User: How can a small binder grip a patch of exposed leucine, methionine and aromatic side chains while accommodating the charges around its rim? My target is a resolvase from Bacillaceae, possibly a single domain of it.

Target: MVKVVGYIRVSTSEQASEDKFGLPVQREELESYCRAKGYDLLDVYVDEGISGSTLDRPELNRMLSAAKDFAKVIVPKYDRISRDLYGQLFIEKELAVKGVELESVREPFNGSTPEMALMRQMMGAFAEFEKQRIAQRLATAREYKRKQGGFAGGRAPLGYTAEKGSKRLHINADKVDTVRRLFALRAEGLSLQSVADRLNDEGHTTQDGKHFTQMQVKRALDREDLYLGNLEADPIL

Starting minibinder: ETFAERQRRAEEEGRPFPTQEDIEVLIDEFFDLLLKKYPTPRRRRRIRRAQRRSKRMLRAGTLSKDIFADIVLALLYKLQQ

Co-folded model of the target and the binder:
């Protein structure tokens, strides 16, 4: 069973009617939802008398501190985490760093701002877009092997190792973060040289343990299809 | 045409959805909402800059959901100052 916790916020200063968002109603919603989903609801964190506009909430903070113990946080709706988009994204990123997903019982409407709802839609759309890109790369795997002419017989690309006498690549766990960081820095708009400088400053090294040059950054960027899993190798990106 | 309308049409036509063009429409819808909420010239310039960066990175194939979220977080922080 997936281990989850619930989070509830009730504010006496809010505009909601006393019967719509009271603690018993929210708790019942969480329990019923988790039962239907087959989730193991370990605990429910409750903040009472707290505005949805602040991130200084005792039970929310206690929940974040315990995040290693569960896989998901379940809320009645997203505005229980925060009434504004900044707070919601901030908390969700804190959870994501710890591998915890945020899930709402209701869809993000009724009490959600339009920009919060659209951000949720964006996240789903990106995930689906990325999935489709992975699916369309099967035909290219054969061509990439031919163009790379000897990855199995030559040096393995950054982030992978090759078995002796094999054309198969295996993920080199020691370099996964380096590959991801390289692409993230390029996405920020840094020049090839600036990416190399930053990787070196952050202590990243090539497979040979050397400093990055702009040429090595360029070669890694040119392998994007490999890292996306569009070829016969496990994805890193 | 909105992202939702594009989704319905793609389902009817059996085309892949979402495409990069569909994502660009969604990005534009999002930033247009922020422009309505933060109408001052200074904030408008910040919002438009973030919008252009996101679309440029999407077209370059370097925009992910996590990177987009980081761009939006940084923008919202600045808009609150």
């Amino acid at each position: 069973m997936v281990k989850v916790v619930g989070y509830i916020r009730v504010s006496t200063s809010e505009q909601a009617s006393e019967d719509k968002f009271g603690l018993p109603v929210q708790r019942e919603e969480l329990e019923s939802y988790c039962r239907a989903k087959g989730y193991d609801l370990l605990d429910v964190y409750v903040d009472e008398g707290i505005s949805g506009s602040t991130l200084d909430r005792p039970e929310l903070n206690r929940m974040l501190s315990a995040a290693k113990d569960f896989a998901k946080v379940i809320v009645p709706k997203y505005d229980r985490i925060s009434r504004d988009l900044y707070g919601q994204l901030f908390i969700e990123k804190e959870l994501a760093v710890k591998g915890v997903e945020l899930e709402s019982v209701r869809e993000p409407f009724n009490g959600s701002t339009p920009e919060m709802a659209l951000m949720r839609q964006m996240m789903g759309a990106f995930a689906e877009f990325e999935k489709q890109r992975i699916a369309q790369r099967l035909a290219t795997a054969r061509e990439y092997k031919r163009k790379q002419g000897g990855f199995a017989g030559g040096r393995a690309p950054l982030g992978y190792t090759a078995e002796k006498g094999s054309k198969r690549l295996h993920i080199n766990a020691d370099k996964v973060d380096t590959v991801r960081r390289l692409f993230a820095l390029r996405a920020e708009g840094l020049s090839l040289q600036s990416v190399a400088d930053r990787l070196n400053d952050e202590g990243h090294t090539t497979q040979d343990g050397k400093h990055f040059t702009q040429m090595q950054v360029k070669r890694a960027l040119d392998r994007e299809d490999l890292y996306l899993g569009n070829l016969e190798a496990d994805p890193i990106l | 045409e909105t992202f939702a309308e594009r989704q319905r049409r793609a389902e009817e036509e059996g085309r892949p959805f979402p495409t990069q063009e569909d994502i660009e429409v969604l990005i534009d819808e999002f930033f247009d909402l922020l422009l309505k909420k933060y109408p001052t010239p200074r904030r408008r310039r910040r919002i438009r800059r973030a919008q252009r960066r996101s679309k440029r990175m999407l077209r370059a194939g370097t925009l992910s959901k996590d990177i987009f979220a980081d761009i939006v977080l940084a923008l919202l922080y600045k808009l609150q100052q």

Reply: It has to cover greasy surface without stranding polar groups away from water. All structures and binding effects here are model predictions, and experiments might disagree.

Binder helices 2 and 4 lie against the target's helices. Residues numbered up to 81 are the binder's; every target residue discussed has a higher number. Each candidate is compared with the parent, the best design so far.

User: What happens with valine in place of Phe30 and isoleucine in place of Leu33?

Reply: A large predicted loss, with no reliable binding pose. In the parent, Phe30 reaches the target's Leu85, Glu115, Leu118 and Met119, while Leu33 covers Pro114 and Leu118. Valine probably cannot fill that space, and both replacements are beta-branched, which helices tolerate less well.

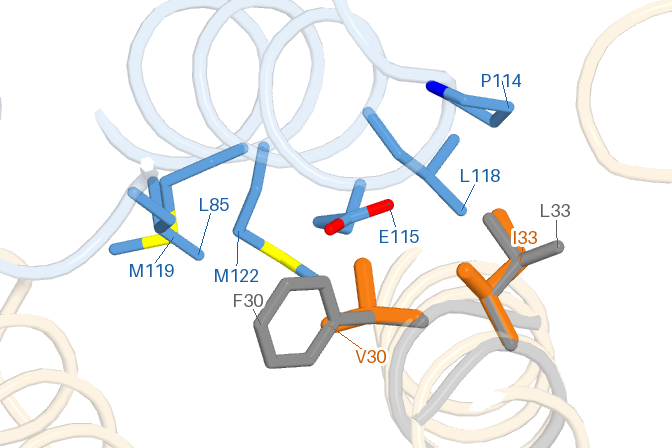
Valine 30 and isoleucine 33 overlaid on the parent's pose near Leu85, Pro114 and Leu118, with old side chains gray, new ones orange and target residues blue. In every panel, a dashed line is a polar contact in that particular model; the text counts only contacts that most of the models share.

User: Valine in place of Leu34, with proline in place of Ser64?

Reply: Predicted binding is weaker. The shorter valine loses Leu34's contact with Glu115, and neighboring contacts loosen. Proline, like serine, only grazes Phe126 and Glu130, though it could constrain its loop.

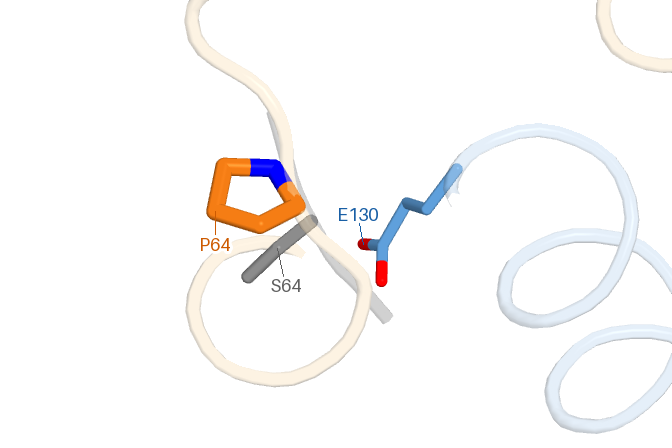
Proline in place of Ser64, beside target Glu130.

User: Glutamate in place of Leu73 and glutamine in place of Leu76?

Reply: The calculation strongly disfavors them and finds no dependable pose. The leucines together cover Leu85, Tyr86, Leu89 and Phe90, where polar replacements would likely shed water without finding compensating partners.

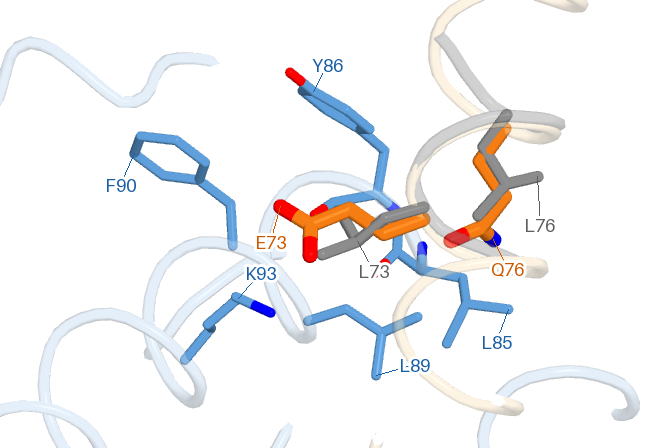
Glutamate 73 and glutamine 76 overlaid on the parent's pose near Leu85, Tyr86, Leu89 and Phe90.

User: And glutamate in place of Leu73 with leucine in place of Gln20?

Reply: The modelled interface deteriorates. Leu20 keeps the Phe129 contact, but Glu73 leaves the hydrophobic patch and merely brushes Pro108 and Phe109. The salt bridge from Asp70 to Lys93 also goes. Again, that patch seems to reject charge.

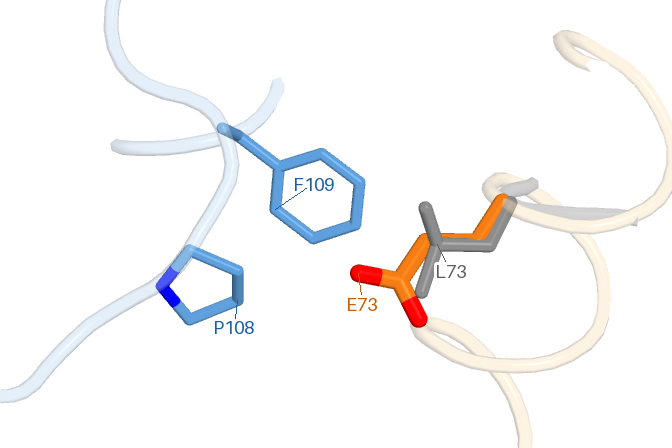
Glutamate in place of Leu73 near Pro108 and Phe109, with the parent overlaid on the new pose.

User: Tyrosine in place of Lys37, plus tryptophan in place of Leu76?

Reply: The predicted effect is strongly negative, and no convincing pose emerges. Tyrosine cannot reproduce Lys37's salt bridge to Glu115, and tryptophan may crowd Leu85 and Tyr86. Either could be responsible.

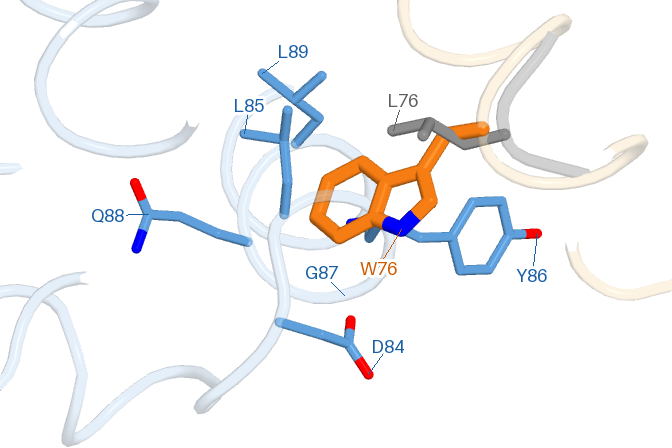
Tryptophan in place of Leu76, overlaid on the parent's pose near Leu85, Tyr86 and Leu89.

User: Isoleucine in place of Glu29 and tyrosine in place of Phe68?

Reply: Predicted binding is much weaker, with the pose left uncertain. Glu29 hardly meets Leu118, whereas Phe68 nestles among Met119, Met122 and Phe126. Burying a hydroxyl there is a plausible cause, though it is not isolated.

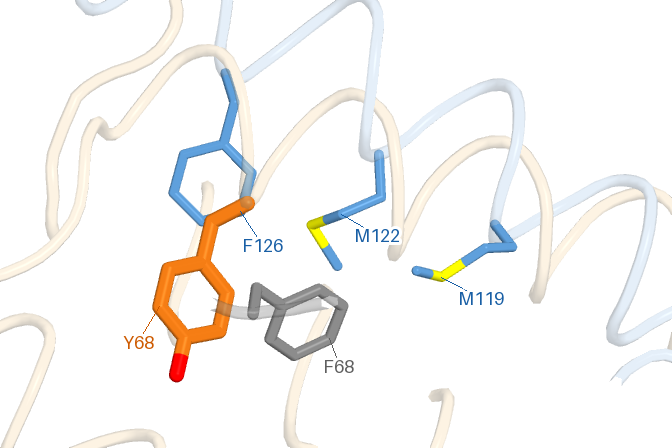
Tyrosine in place of Phe68, overlaid on the parent's pose near Met119, Met122 and Phe126.

User: Aspartate in place of Glu29, with valine in place of Leu76?

Reply: The predicted effect is about neutral, so the parent stays. Asp29 remains peripheral, and Val76 keeps Leu85 and Tyr86 while adding Leu89. A new backbone hydrogen bond from Lys65 to Glu130 may help offset the loss of Lys37's salt bridge.

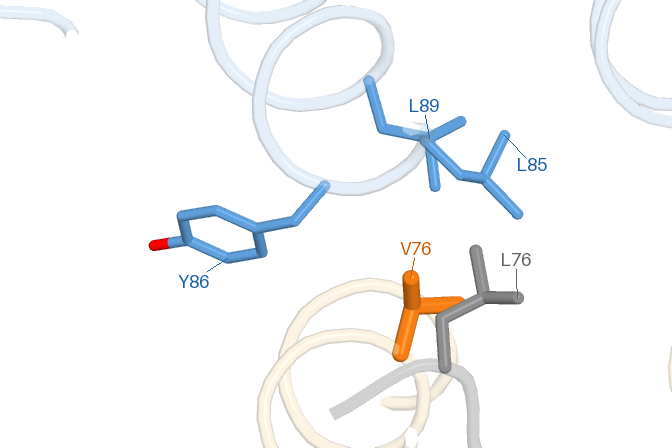
Valine in place of Leu76, beside Leu85, Tyr86 and Leu89.

User: Glycine in place of Pro18 and methionine in place of Ile23?

Reply: A predicted gain, and this candidate becomes the parent. Glycine gives up most of proline's contact with Ala125, Glu128 and Phe129. Met23 retains Ala125, Phe126 and Phe129, and binder Leu58 now reaches Phe129. A freer loop and a flexible methionine may settle better around these rings, but their contributions cannot be separated.

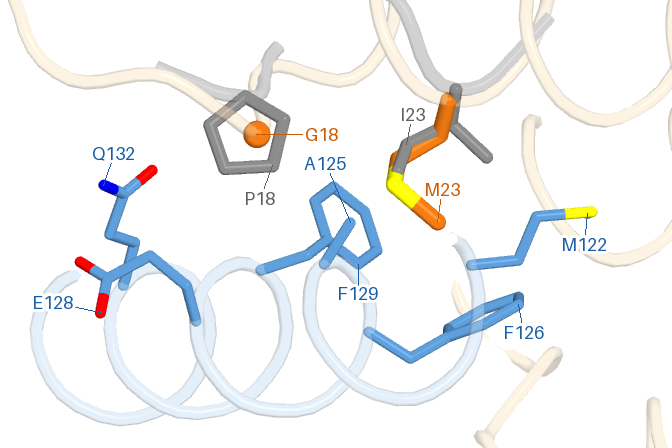
Glycine 18 and methionine 23 near Ala125, Phe126, Phe129 and Gln132.

User: Methionine in place of Phe30, with lysine in place of Ser64?

Reply: The modelled interface deteriorates sharply. Lys64 gains a salt bridge to Glu130, but Met30 holds only Leu118 and Met119, losing Leu85, Glu115 and Met122. The ring's broad coverage appears to matter more than the added charge pair.

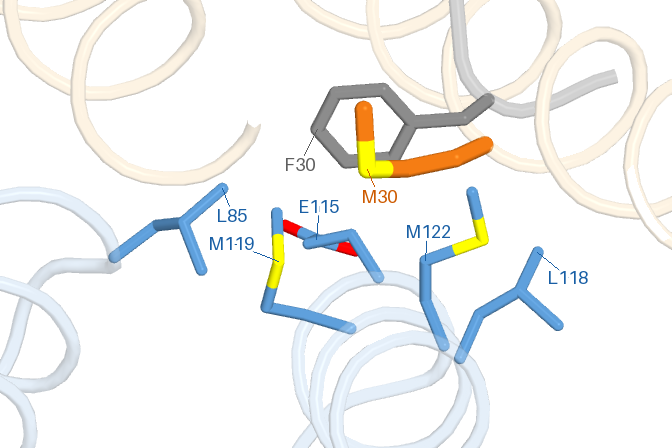
Methionine in place of Phe30, near Leu85, Glu115, Leu118, Met119 and Met122.

User: Valine in place of Met23 and leucine in place of Ile27?

Reply: The calculation disfavors this candidate. Val23 still meets Ala125, Phe126 and Phe129, and Leu27 still meets Met122, so the contacts leave the result unexplained. Valine may simply fill the space less completely.

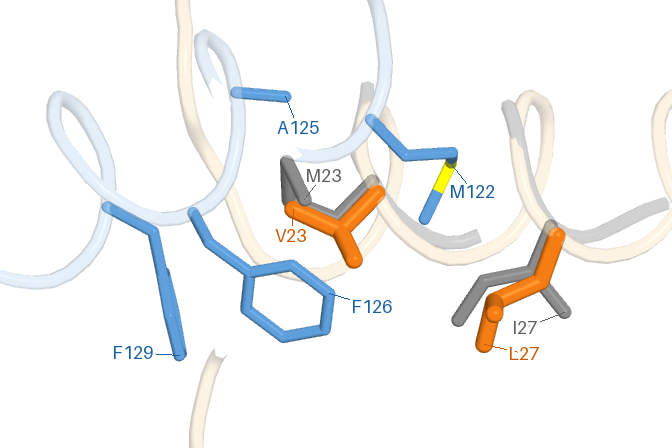
Valine 23 and leucine 27 near Met122, Ala125, Phe126 and Phe129.

User: Glutamate in place of Ala4, with alanine in place of Leu33?

Reply: Predicted binding is stronger, so both substitutions join the parent. Ala33 keeps Pro114 and trades Leu118 for Glu115, while Glu4 only skims Phe109. Nearby, binder Phe3 gains Phe109 and Gly124, and Glu1 forms a backbone hydrogen bond with Gln121. Less bulk at 33 may let the binder reseat, although Glu4 could also contribute.

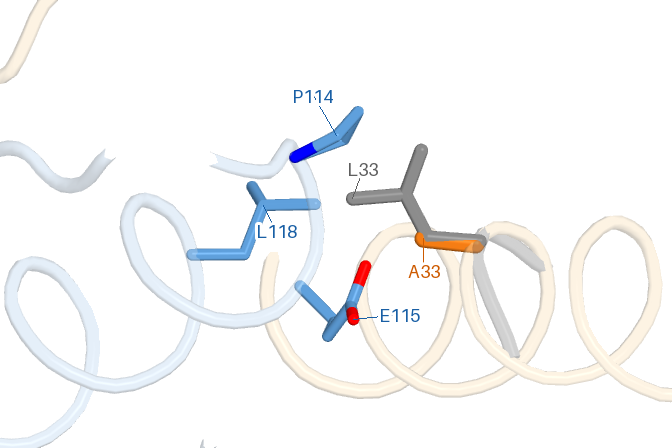
Alanine in place of Leu33 near Pro114, Glu115 and Leu118, with the previous parent overlaid on the new pose.

User: Valine in place of Glu1 and lysine in place of Glu29?

Reply: The predicted effect is negative. Lys29 touches Leu118 as glutamate does in the parent, but Val1 disengages. Gln121 loses hydrogen bonds with both residue 1 and Arg6, and Phe3 leaves Phe109 and Gly124, suggesting that the binder's N-terminal end loosens as a unit.

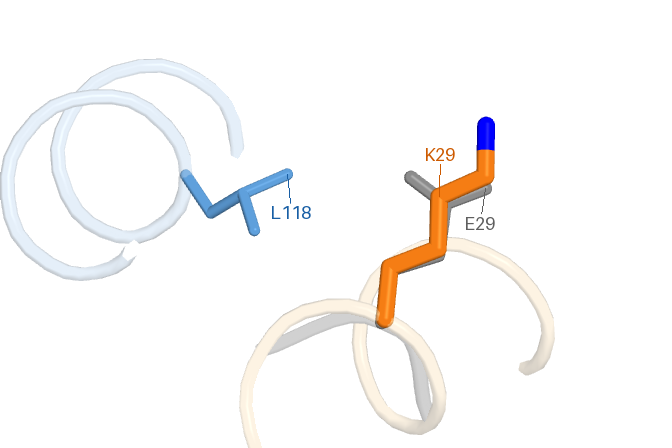
Lysine in place of Glu29, beside Leu118.

User: Leucine in place of Lys37, plus methionine in place of Leu63?

Reply: This gives a large predicted loss. Leu37 lies against Pro114 and Glu115 but cannot pair with the charge, while Met63 keeps Phe126. The pose shifts, and the Glu1 and Arg6 bonds to Gln121 disappear. Binder Tyr38's new hydrogen bond to Glu115 apparently does not compensate.

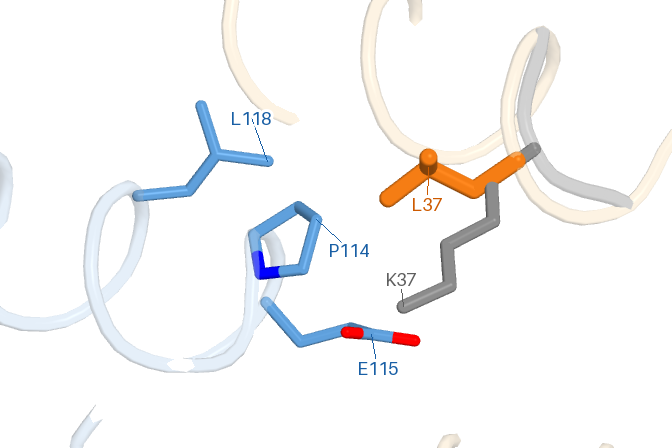
Leucine in place of Lys37 near Pro114, Glu115 and Leu118, with the parent overlaid on the new pose.

User: Leucine in place of Glu29 and isoleucine in place of Phe68?

Reply: The modelled interface deteriorates. Leu29 preserves the Leu118 contact, whereas Ile68 keeps Met122 and Phe126 but misses Met119, probably for lack of reach. Contacts from Glu1 and Phe3 are lost too.

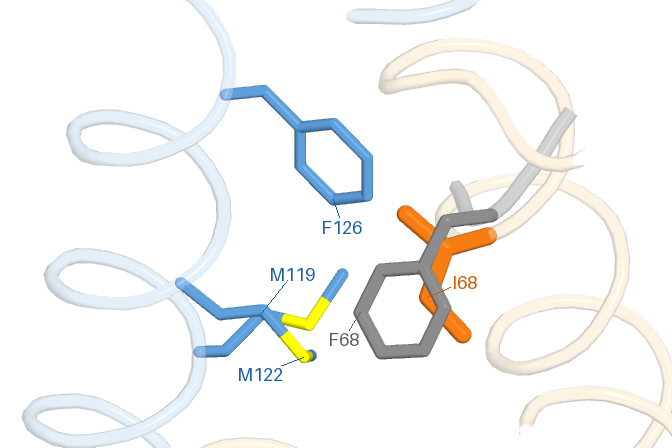
Isoleucine in place of Phe68, near Met119, Met122 and Phe126.

User: Glutamate in place of Gln20, with glutamine in place of Leu26?

Reply: The pair is heavily disfavored by the calculation. Position 20 stays marginal beside Phe129. Gln26 retains Met122 but loses Gln121, and the loop residues Pro16 and Phe17 lose contacts. An amide probably suits this largely nonpolar spot poorly.

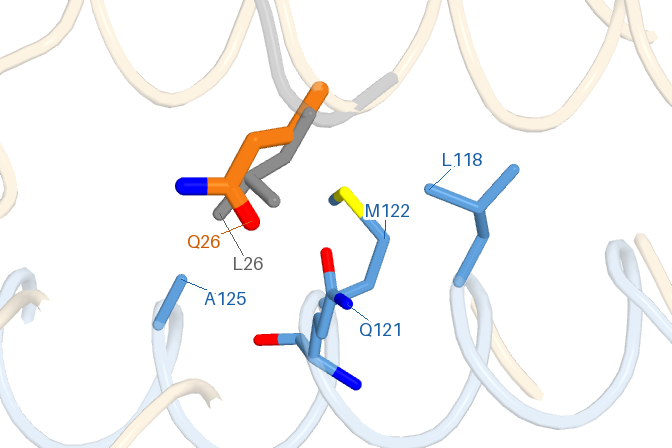
Glutamine in place of Leu26, near Leu118, Gln121, Met122 and Ala125.

User: Alanine in place of Leu63 and glycine in place of Asp70?

Reply: Predicted binding is far weaker. Ala63 still touches Phe126, with less surface to offer. Gly70 removes the salt bridge to Lys93 and may destabilize helix 4. Both substitutions could cost something.

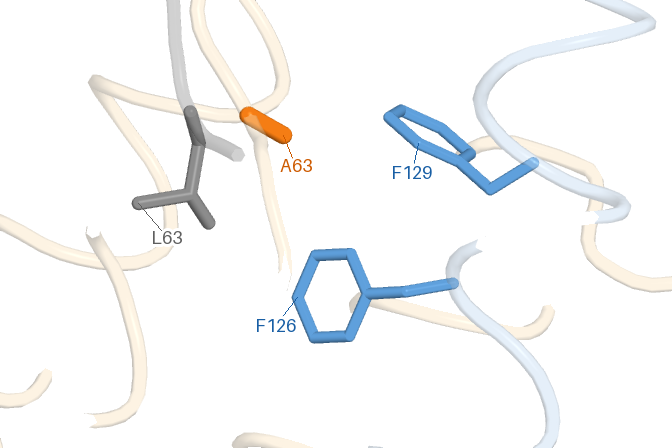
Alanine in place of Leu63 near Phe126 and Phe129, with the parent overlaid on the new pose.

User: Glutamine in place of Arg6, with valine in place of Leu76?

Reply: The predicted loss is large. Gln6 drops arginine's hydrogen bond to Gln121, and Glu1, Phe3 and Pro16 also lose contacts. Val76 again meets Leu85, Tyr86 and Leu89. Its earlier appearance in a neutral candidate points toward the arginine's removal, although the parent and accompanying substitution differ.

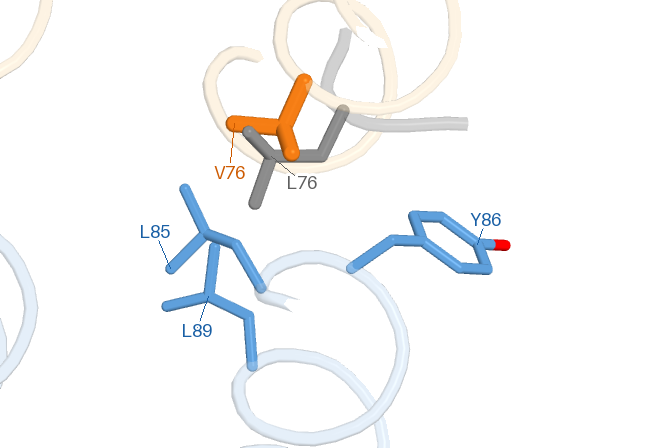
Valine in place of Leu76, next to Leu85, Tyr86 and Leu89.

User: Which design is best overall?

Reply: The one carrying Glu4, Gly18, Met23 and Ala33. It shows a large predicted gain over the start, with a confidently modelled interface.

Final sequence: ETFEERQRRAEEEGRPFGTQEDMEVLIDEFFDALLKKYPTPRRRRRIRRAQRRSKRMLRAGTLSKDIFADIVLALLYKLQQ

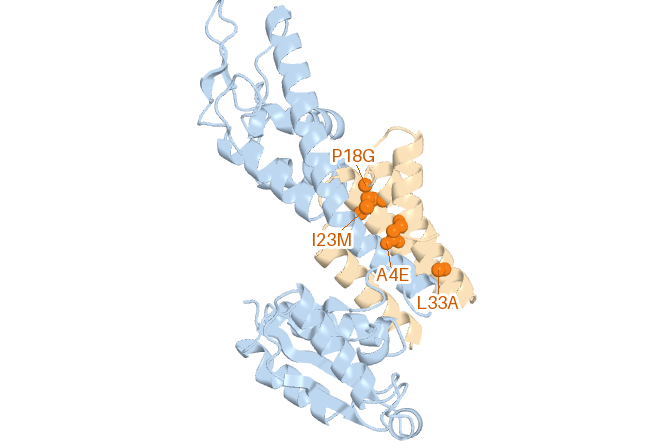
The final complex, with the target pale blue, the binder pale orange and side chains that differ from the start as orange spheres.

User: What does this target want from a binder?

Reply: The predictions favor broad nonpolar coverage: phenylalanine at 30 and 68 around the target's Met119, methionine at 23 against Phe126 and Phe129, leucine at 26 beside Met122, and aliphatic side chains at 73 and 76 over Tyr86. At the rim, they favor Lys37 paired with Glu115, Asp70 with Lys93, and Glu1 and Arg6 bonded to Gln121 alongside Phe3. Small residues at 18 and 33 appear compatible with a better fit.

They argue against polar groups in the hydrophobic center, smaller replacements for the central rings, tryptophan at 76 and removal of the rim's charge pairs. Since substitutions come in pairs, each single-position preference remains an inference.